Mutating a minibinder against a Pseudonocardia MarR regulator

The target is a MarR family winged helix-turn-helix transcriptional regulator from Pseudonocardia, possibly just one domain of it.

Target sequence: MQAESPPADEPVPTLLSLFRHATRQMAGELLSRLAEAGYEGITLSAHLVFESLPPGGARLTSVAARIGMTHQAAGEVVSDLVLRGFLARVPDPADRRARLVVLTDDGRRLVRVALAEIAVIERSWLDGLAAAGLSGDLRATLRTTAGAGRSADRPRPGGAPDRHPGTLPADPGRPPG

Starting binder: SEDDLKDFRSKFREALDEQAENSLKNGSTPEQVLEYAQQLADHYKNEPEEYREIAEEVLEEFKEEFKRRMGQ

The two are predicted to dock like this:
Amino acid sequence: MQAESPPADEPVPTLLSLFRHATRQMAGELLSRLAEAGYEGITLSAHLVFESLPPGGARLTSVAARIGMTHQAAGEVVSDLVLRGFLARVPDPADRRARLVVLTDDGRRLVRVALAEIAVIERSWLDGLAAAGLSGDLRATLRTTAGAGRSADRPRPGGAPDRHPGTLPADPGRPPG
Amino acid sequence: SEDDLKDFRSKFREALDEQAENSLKNGSTPEQVLEYAQQLADHYKNEPEEYREIAEEVLEEFKEEFKRRMGQ
Repeated sequence: MQAESPPADEPVPTLLSLFRHATRQMAGELLSRLAEAGYEGITLSAHLVFESLPPGGARLTSVAARIGMTHQAAGEVVSDLVLRGFLARVPDPADRRARLVVLTDDGRRLVRVALAEIAVIERSWLDGLAAAGLSGDLRATLRTTAGAGRSADRPRPGGAPDRHPGTLPADPGRPPG
Repeated sequence: SEDDLKDFRSKFREALDEQAENSLKNGSTPEQVLEYAQQLADHYKNEPEEYREIAEEVLEEFKEEFKRRMGQ
């Protein structure tokens, strides 16, 4: 449901609309809690970038593919996080034309704080749902019904890494001078 | 090759300088900047000796220059 919510005599909202609203509310709560913890402007896109990074780092092309963003858009998010000291770009010895995006110690601290805040938000929502009459374990139910491991964190089918290595653009691995 | 190693050295120094500038701007102490620089060098601990040694050399050069700038 968009910001201009319908009048009182509309039909019951679809689950699609309710889930979109809930996601927007949880993301807004996360943003607010992170700001109170001293981390301003940590958007959902920033969180997705953090989630996309393996311990050894990743090239921007891989980050963009994993989170479903264009190279330009992912590059803007990464550049902002680098400027703020949560990410760094380091050279990749295996490919002189490439840089790896890696978490800094500040970035790892932010991720730990963010995960803790997400847990608080989730507990509050689950408690509210139980008080409203929802019985059972919502997380387990969603995992079973929606294939949550596939719908939330699944690798994208077209994102299978480098089945076509020659189609990856060279630009995401090239740092600005 | 020798060109690859020179390129790596230059780019790694840029990475250390960039992180230091950003960290100081965000309120990190000089001691924290040194810790962060060490962590970036440690990223290469499992790379071939040539790259590992260069990362260590660049790190030490960075630390000396940084300490001098901070009045230490």

All structures and outcomes here come from computational prediction and may not reflect real binding.

The first round tried N26W, for which the model predicted impaired binding. Asn26, in the binder's first helix, only grazed target Leu83, Arg84 and Gly85. The variant could not be placed reliably, so it is only a guess that the indole was too bulky there. The starting design remained the reference.

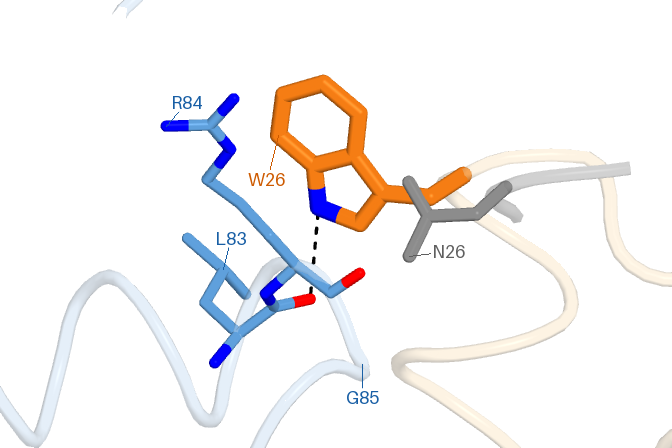
N26W beside target Leu83, Arg84 and Gly85, with the old side chain gray, the new one orange and target residues blue. These views use one predicted model apiece and draw its polar contacts as dashes; some don't hold up in repeat predictions, and the text doesn't count them.

Following D4N+F8L, the target was expected to be bound less well than by the reference. In the first helix, Asp4 had lightly touched target Arg96, and Phe8 had rested against target Pro91. No trustworthy pose emerged, and either the lost charge or the lost ring could have been responsible.

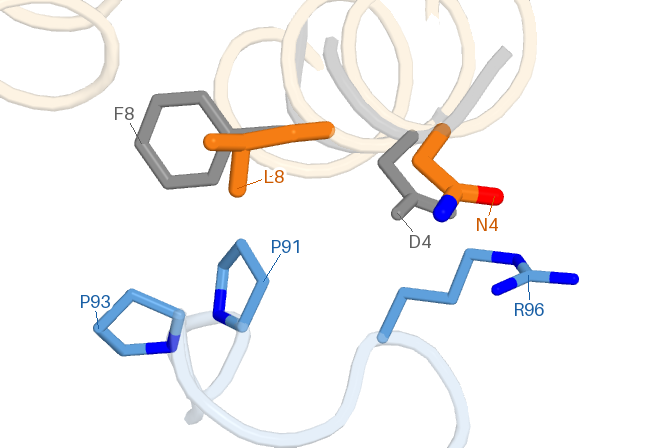
D4N+F8L with target Pro91, Pro93 and Arg96.

What K11H produced in the prediction was weaker binding. Binder Lys11 had lain against target Pro91 and hydrogen bonded to the backbone of Arg96. The variant's position was uncertain, but the shorter histidine plausibly could not do both jobs.

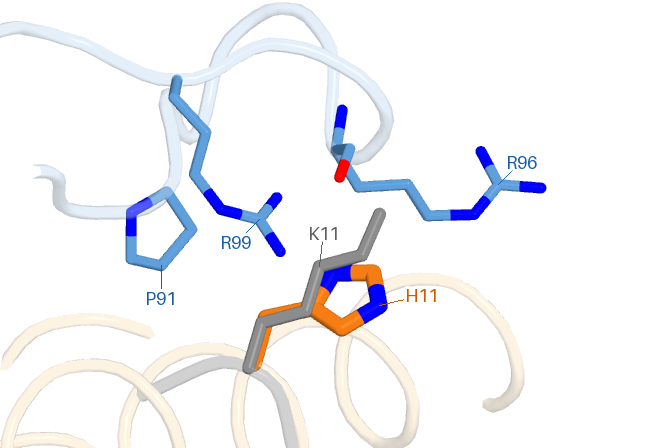
K11H with target Pro91, Arg96 and Arg99.

The computed effect of F8M+Y44F on affinity was detrimental. Tyr44, in the binder's second helix, had covered target Val90, Pro91 and Pro93 and hydrogen bonded to the Pro91 backbone. Phenylalanine lacks the hydroxyl for such a bond, but Phe8 changed too, and with no dependable pose the cause stayed open.

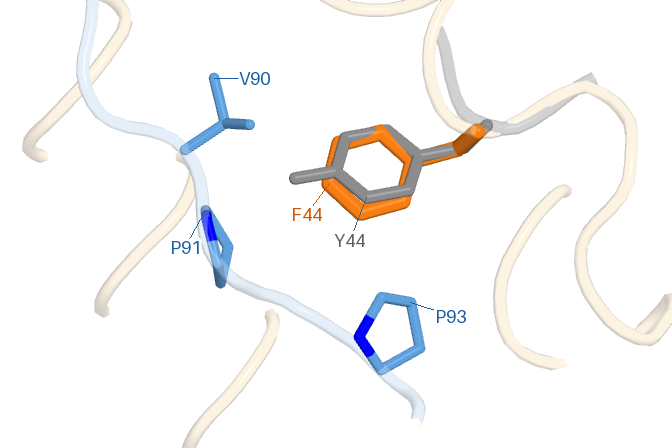
Y44F, overlaid on the earlier design's pose, with target Val90, Pro91 and Pro93.

The next round, F8M+N22L, was predicted to give a probably worse binder. It again removed the ring from beside target Pro91, and made binder Asn22, which leaned on target Leu83, nonpolar. Leucine against leucine sounds reasonable, but the model found no convincing arrangement, and N22L was never tested alone.

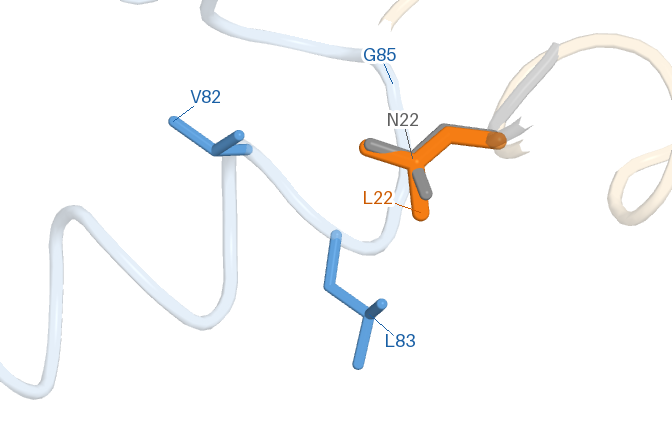
N22L, superimposed on the earlier design's pose, with target Val82, Leu83 and Gly85.

Y51Q seemed not to matter for predicted binding. Tyr51, in the binder's third helix, had packed against target Pro93, whereas glutamine hydrogen bonded to that residue's backbone. One contact apparently compensated for the other, and the reference kept its tyrosine.

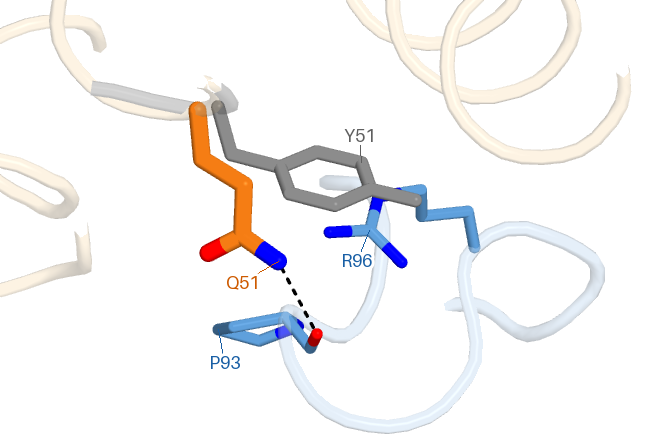
Y51Q with target Pro93 and Arg96.

For A15H, the model returned impaired binding. Ala15, in the binder's first helix, just brushed target Arg89 and Val90. The variant had no reliable pose, though an imidazole may simply need more room than this target strand leaves.

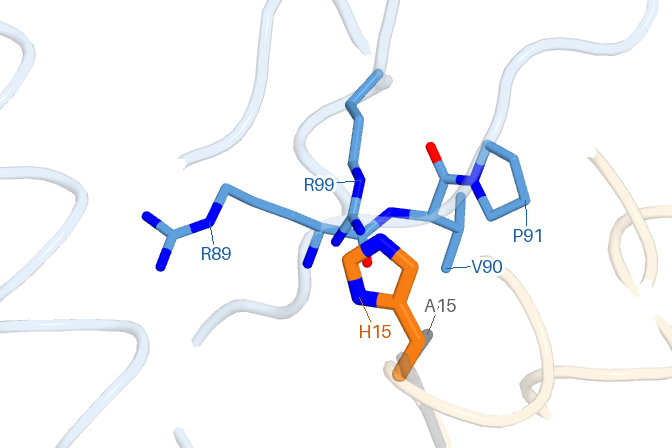
A15H, overlaid on the earlier design's pose, with target Arg89, Val90, Pro91 and Arg99.

With F8I+Y51H, the target was expected to be held less well than by the reference. The original binder rings had met target Pro91 and Pro93, respectively, and the variant could not be positioned with confidence. Leucine, methionine and isoleucine at position 8 had now all accompanied losses, suggesting a preference for phenylalanine, although each came with a second mutation.

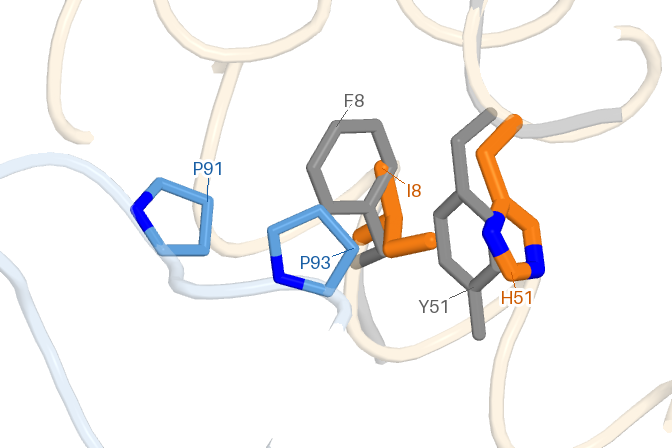
F8I+Y51H, superimposed on the earlier design's pose, with target Pro91 and Pro93.

Q19F+E47Q produced tighter binding in the model. In the binder's first helix, Gln19 had hardly reached target Thr104, whereas Phe19 packed against it. Gln47, in the loop after the second helix, kept the contact that Glu47 had made with target Pro93. The added nonpolar surface is an appealing explanation, but the pose shifted and neither mutation was isolated. Both entered the new reference.

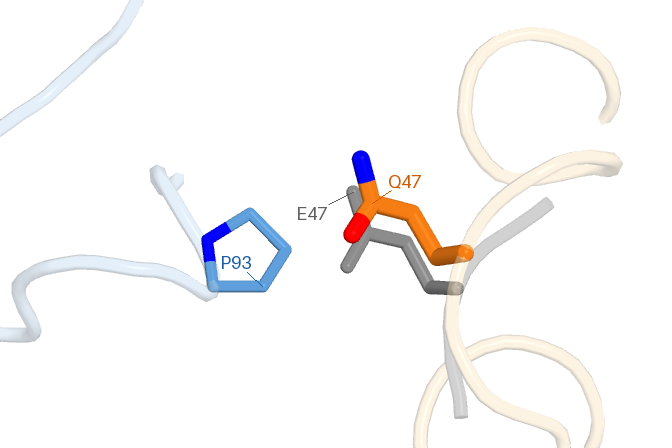
E47Q with target Pro93.

The predicted effect of Q39V on affinity was beneficial. Gln39, in the binder's second helix, had been lying against target Asp105, while valine only skimmed Asp105 and Arg108. The pose moved again, so a shorter side chain may have let the helix settle better, but the local contacts alone did not explain the gain. Val39 was carried forward.

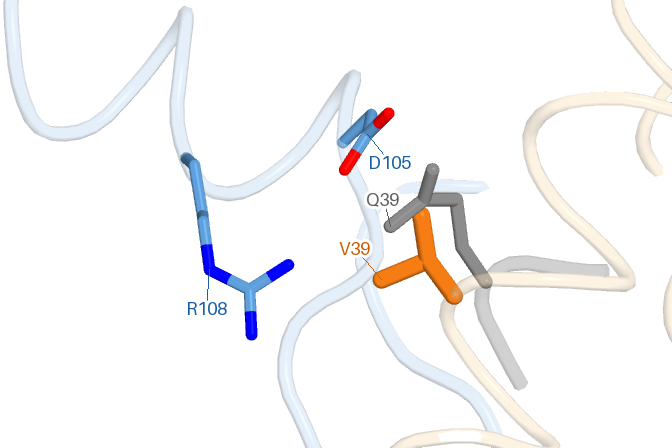
Q39V with target Asp105 and Arg108.

S28K+P30V came out of the model as probably a better binder. Ser28, in the loop between the binder's first two helices, had scarcely met target Asp106, and the longer, positive lysine formed a salt bridge with it. Position 30, in the second helix, made no consistent target contact as proline or valine. The salt bridge is the likelier cause, though an indirect contribution from Val30 cannot be excluded. Both joined the reference.

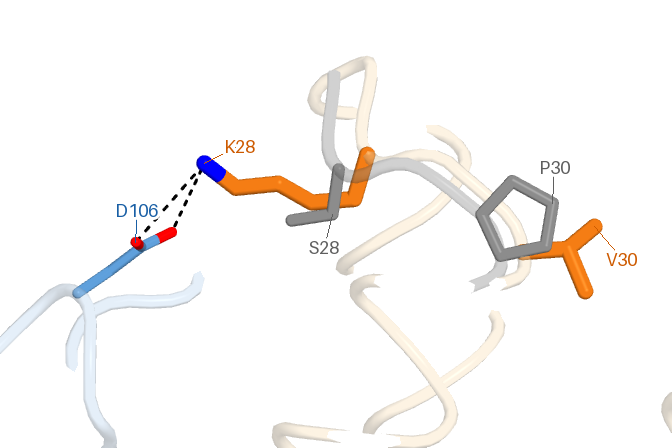
S28K+P30V with target Asp106.

K11E seemed to hurt predicted binding. Glutamate stayed against target Pro91 and gained a salt bridge with Arg99, but gave up the hydrogen bond to the Arg96 backbone. Elsewhere, binder Tyr36 lost its packing on target Arg109, while binder Glu35 was relieved of a like-charge approach to target Asp105. Taken with K11H, this suggested that lysine's long reach and backbone bond were worth more than a new ion pair. Lys11 stayed.

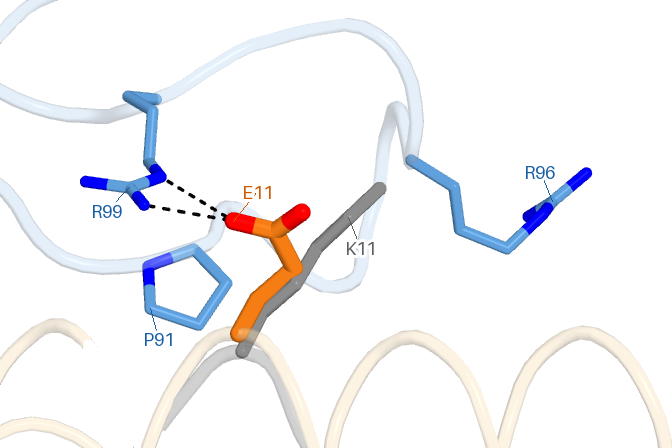
K11E with target Pro91, Arg96 and Arg99.

For H43I, the model indicated improved binding. His43, in the binder's second helix, had contacted target Gly56 and Val102 and hydrogen bonded to the Gly56 backbone. Isoleucine kept only the Val102 contact, and binder Glu35 no longer sat close to target Asp105. A better hydrophobic match to valine, or less repulsion, may have outweighed the lost bond. The reference took on Ile43.

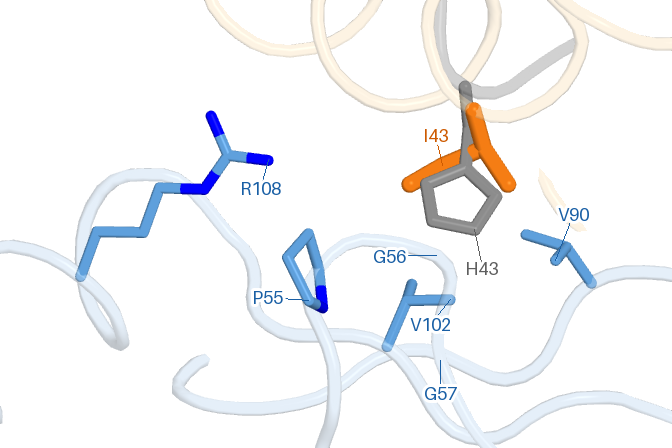
H43I with target residues including Gly56, Val90 and Val102.

Following D3K+K28H, the target was expected to be bound far less well than by the reference. Binder Asp3 had been in slight contact with target Arg96, while Lys3 found no steady partner. His28 still touched and hydrogen bonded to target Asp106, but the salt bridge was gone. Losing that ion pair and adding positive charge near an arginine could both have contributed, and neither mutation was kept.

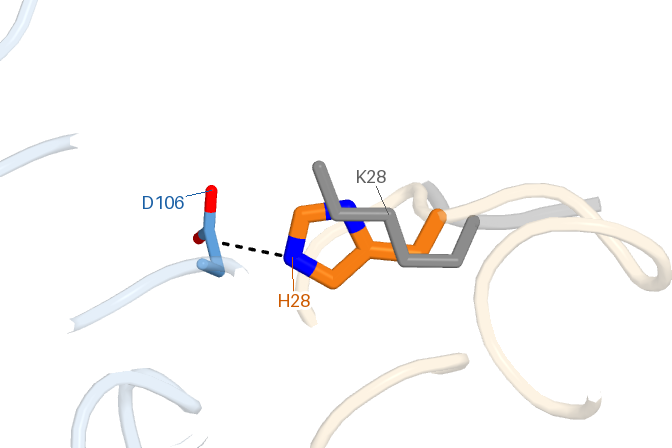
K28H with target Asp106.

What Y36G produced was tighter predicted binding. Tyr36, in the binder's second helix, had by then been resting on target Asp105, which glycine barely reached. Binder Lys28 also came close to target Arg109, and binder Glu35 to target Asp105, both like-charge pairs. These contacts do not account for the gain, particularly as glycine usually destabilizes a helix, though relief of crowding is conceivable. The variant became the reference.

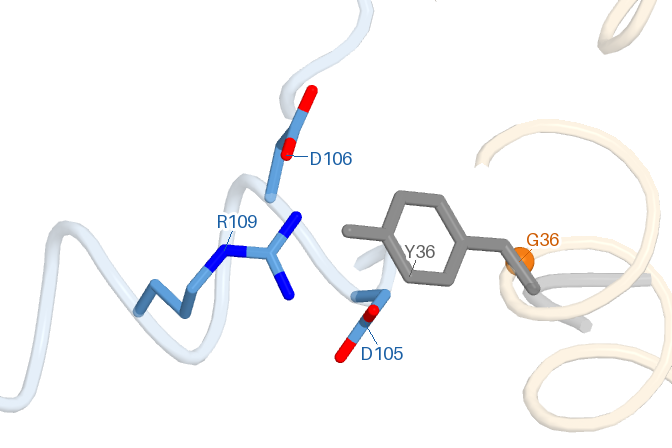
Y36G with target Asp105, Asp106 and Arg109.

That design, carrying Q19F+S28K+P30V+Y36G+Q39V+H43I+E47Q, was the best overall. It was predicted to bind far better than the starting design, with a confidently modelled interface.

Final binder: SEDDLKDFRSKFREALDEFAENSLKNGKTVEQVLEGAQVLADIYKNQPEEYREIAEEVLEEFKEEFKRRMGQ

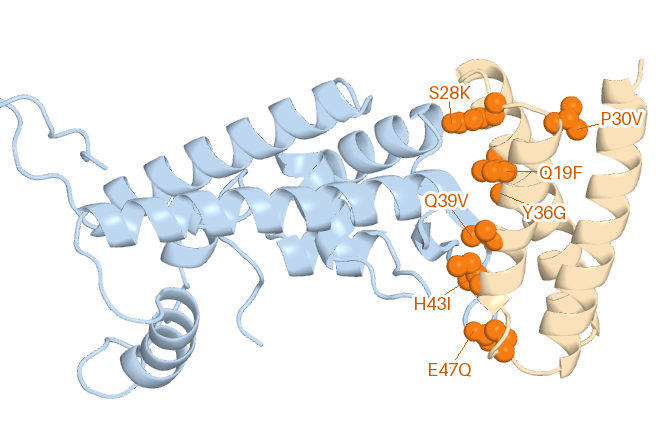
The whole final complex, with the target pale blue, the binder pale orange and side chains that differ from the start as orange spheres.

For this target, the predictions favor a binder that covers Val90, Pro91 and Pro93 with aromatic side chains, here Phe8, Phe12 and Tyr44, with Lys11 reaching across to the target's Arg96 backbone and a small residue at position 15. Binder position 51 accepted either tyrosine or glutamine. Beside this patch, the favored side chains were nonpolar: Ile43 on target Val102, Phe19 and Leu40 on Thr104, and a compact Val39 by Asp105 and Arg108. Position 36 did better without its ring.

Around the edges, the best model paired binder Asp4 and Asp7 with target Arg96, Glu14 with target Arg99, and Lys28 with target Asp106, while binder Asn22 and Asn26 hydrogen bonded to the target backbone at Val82 and Leu83. The predictions argue against histidine at 15, tryptophan at 26, and histidine or glutamate at 11. Less firmly, because those mutations came in pairs, they also argue against replacing Phe8, Tyr44 or Lys28, or removing acidic residues near the binder's N terminus.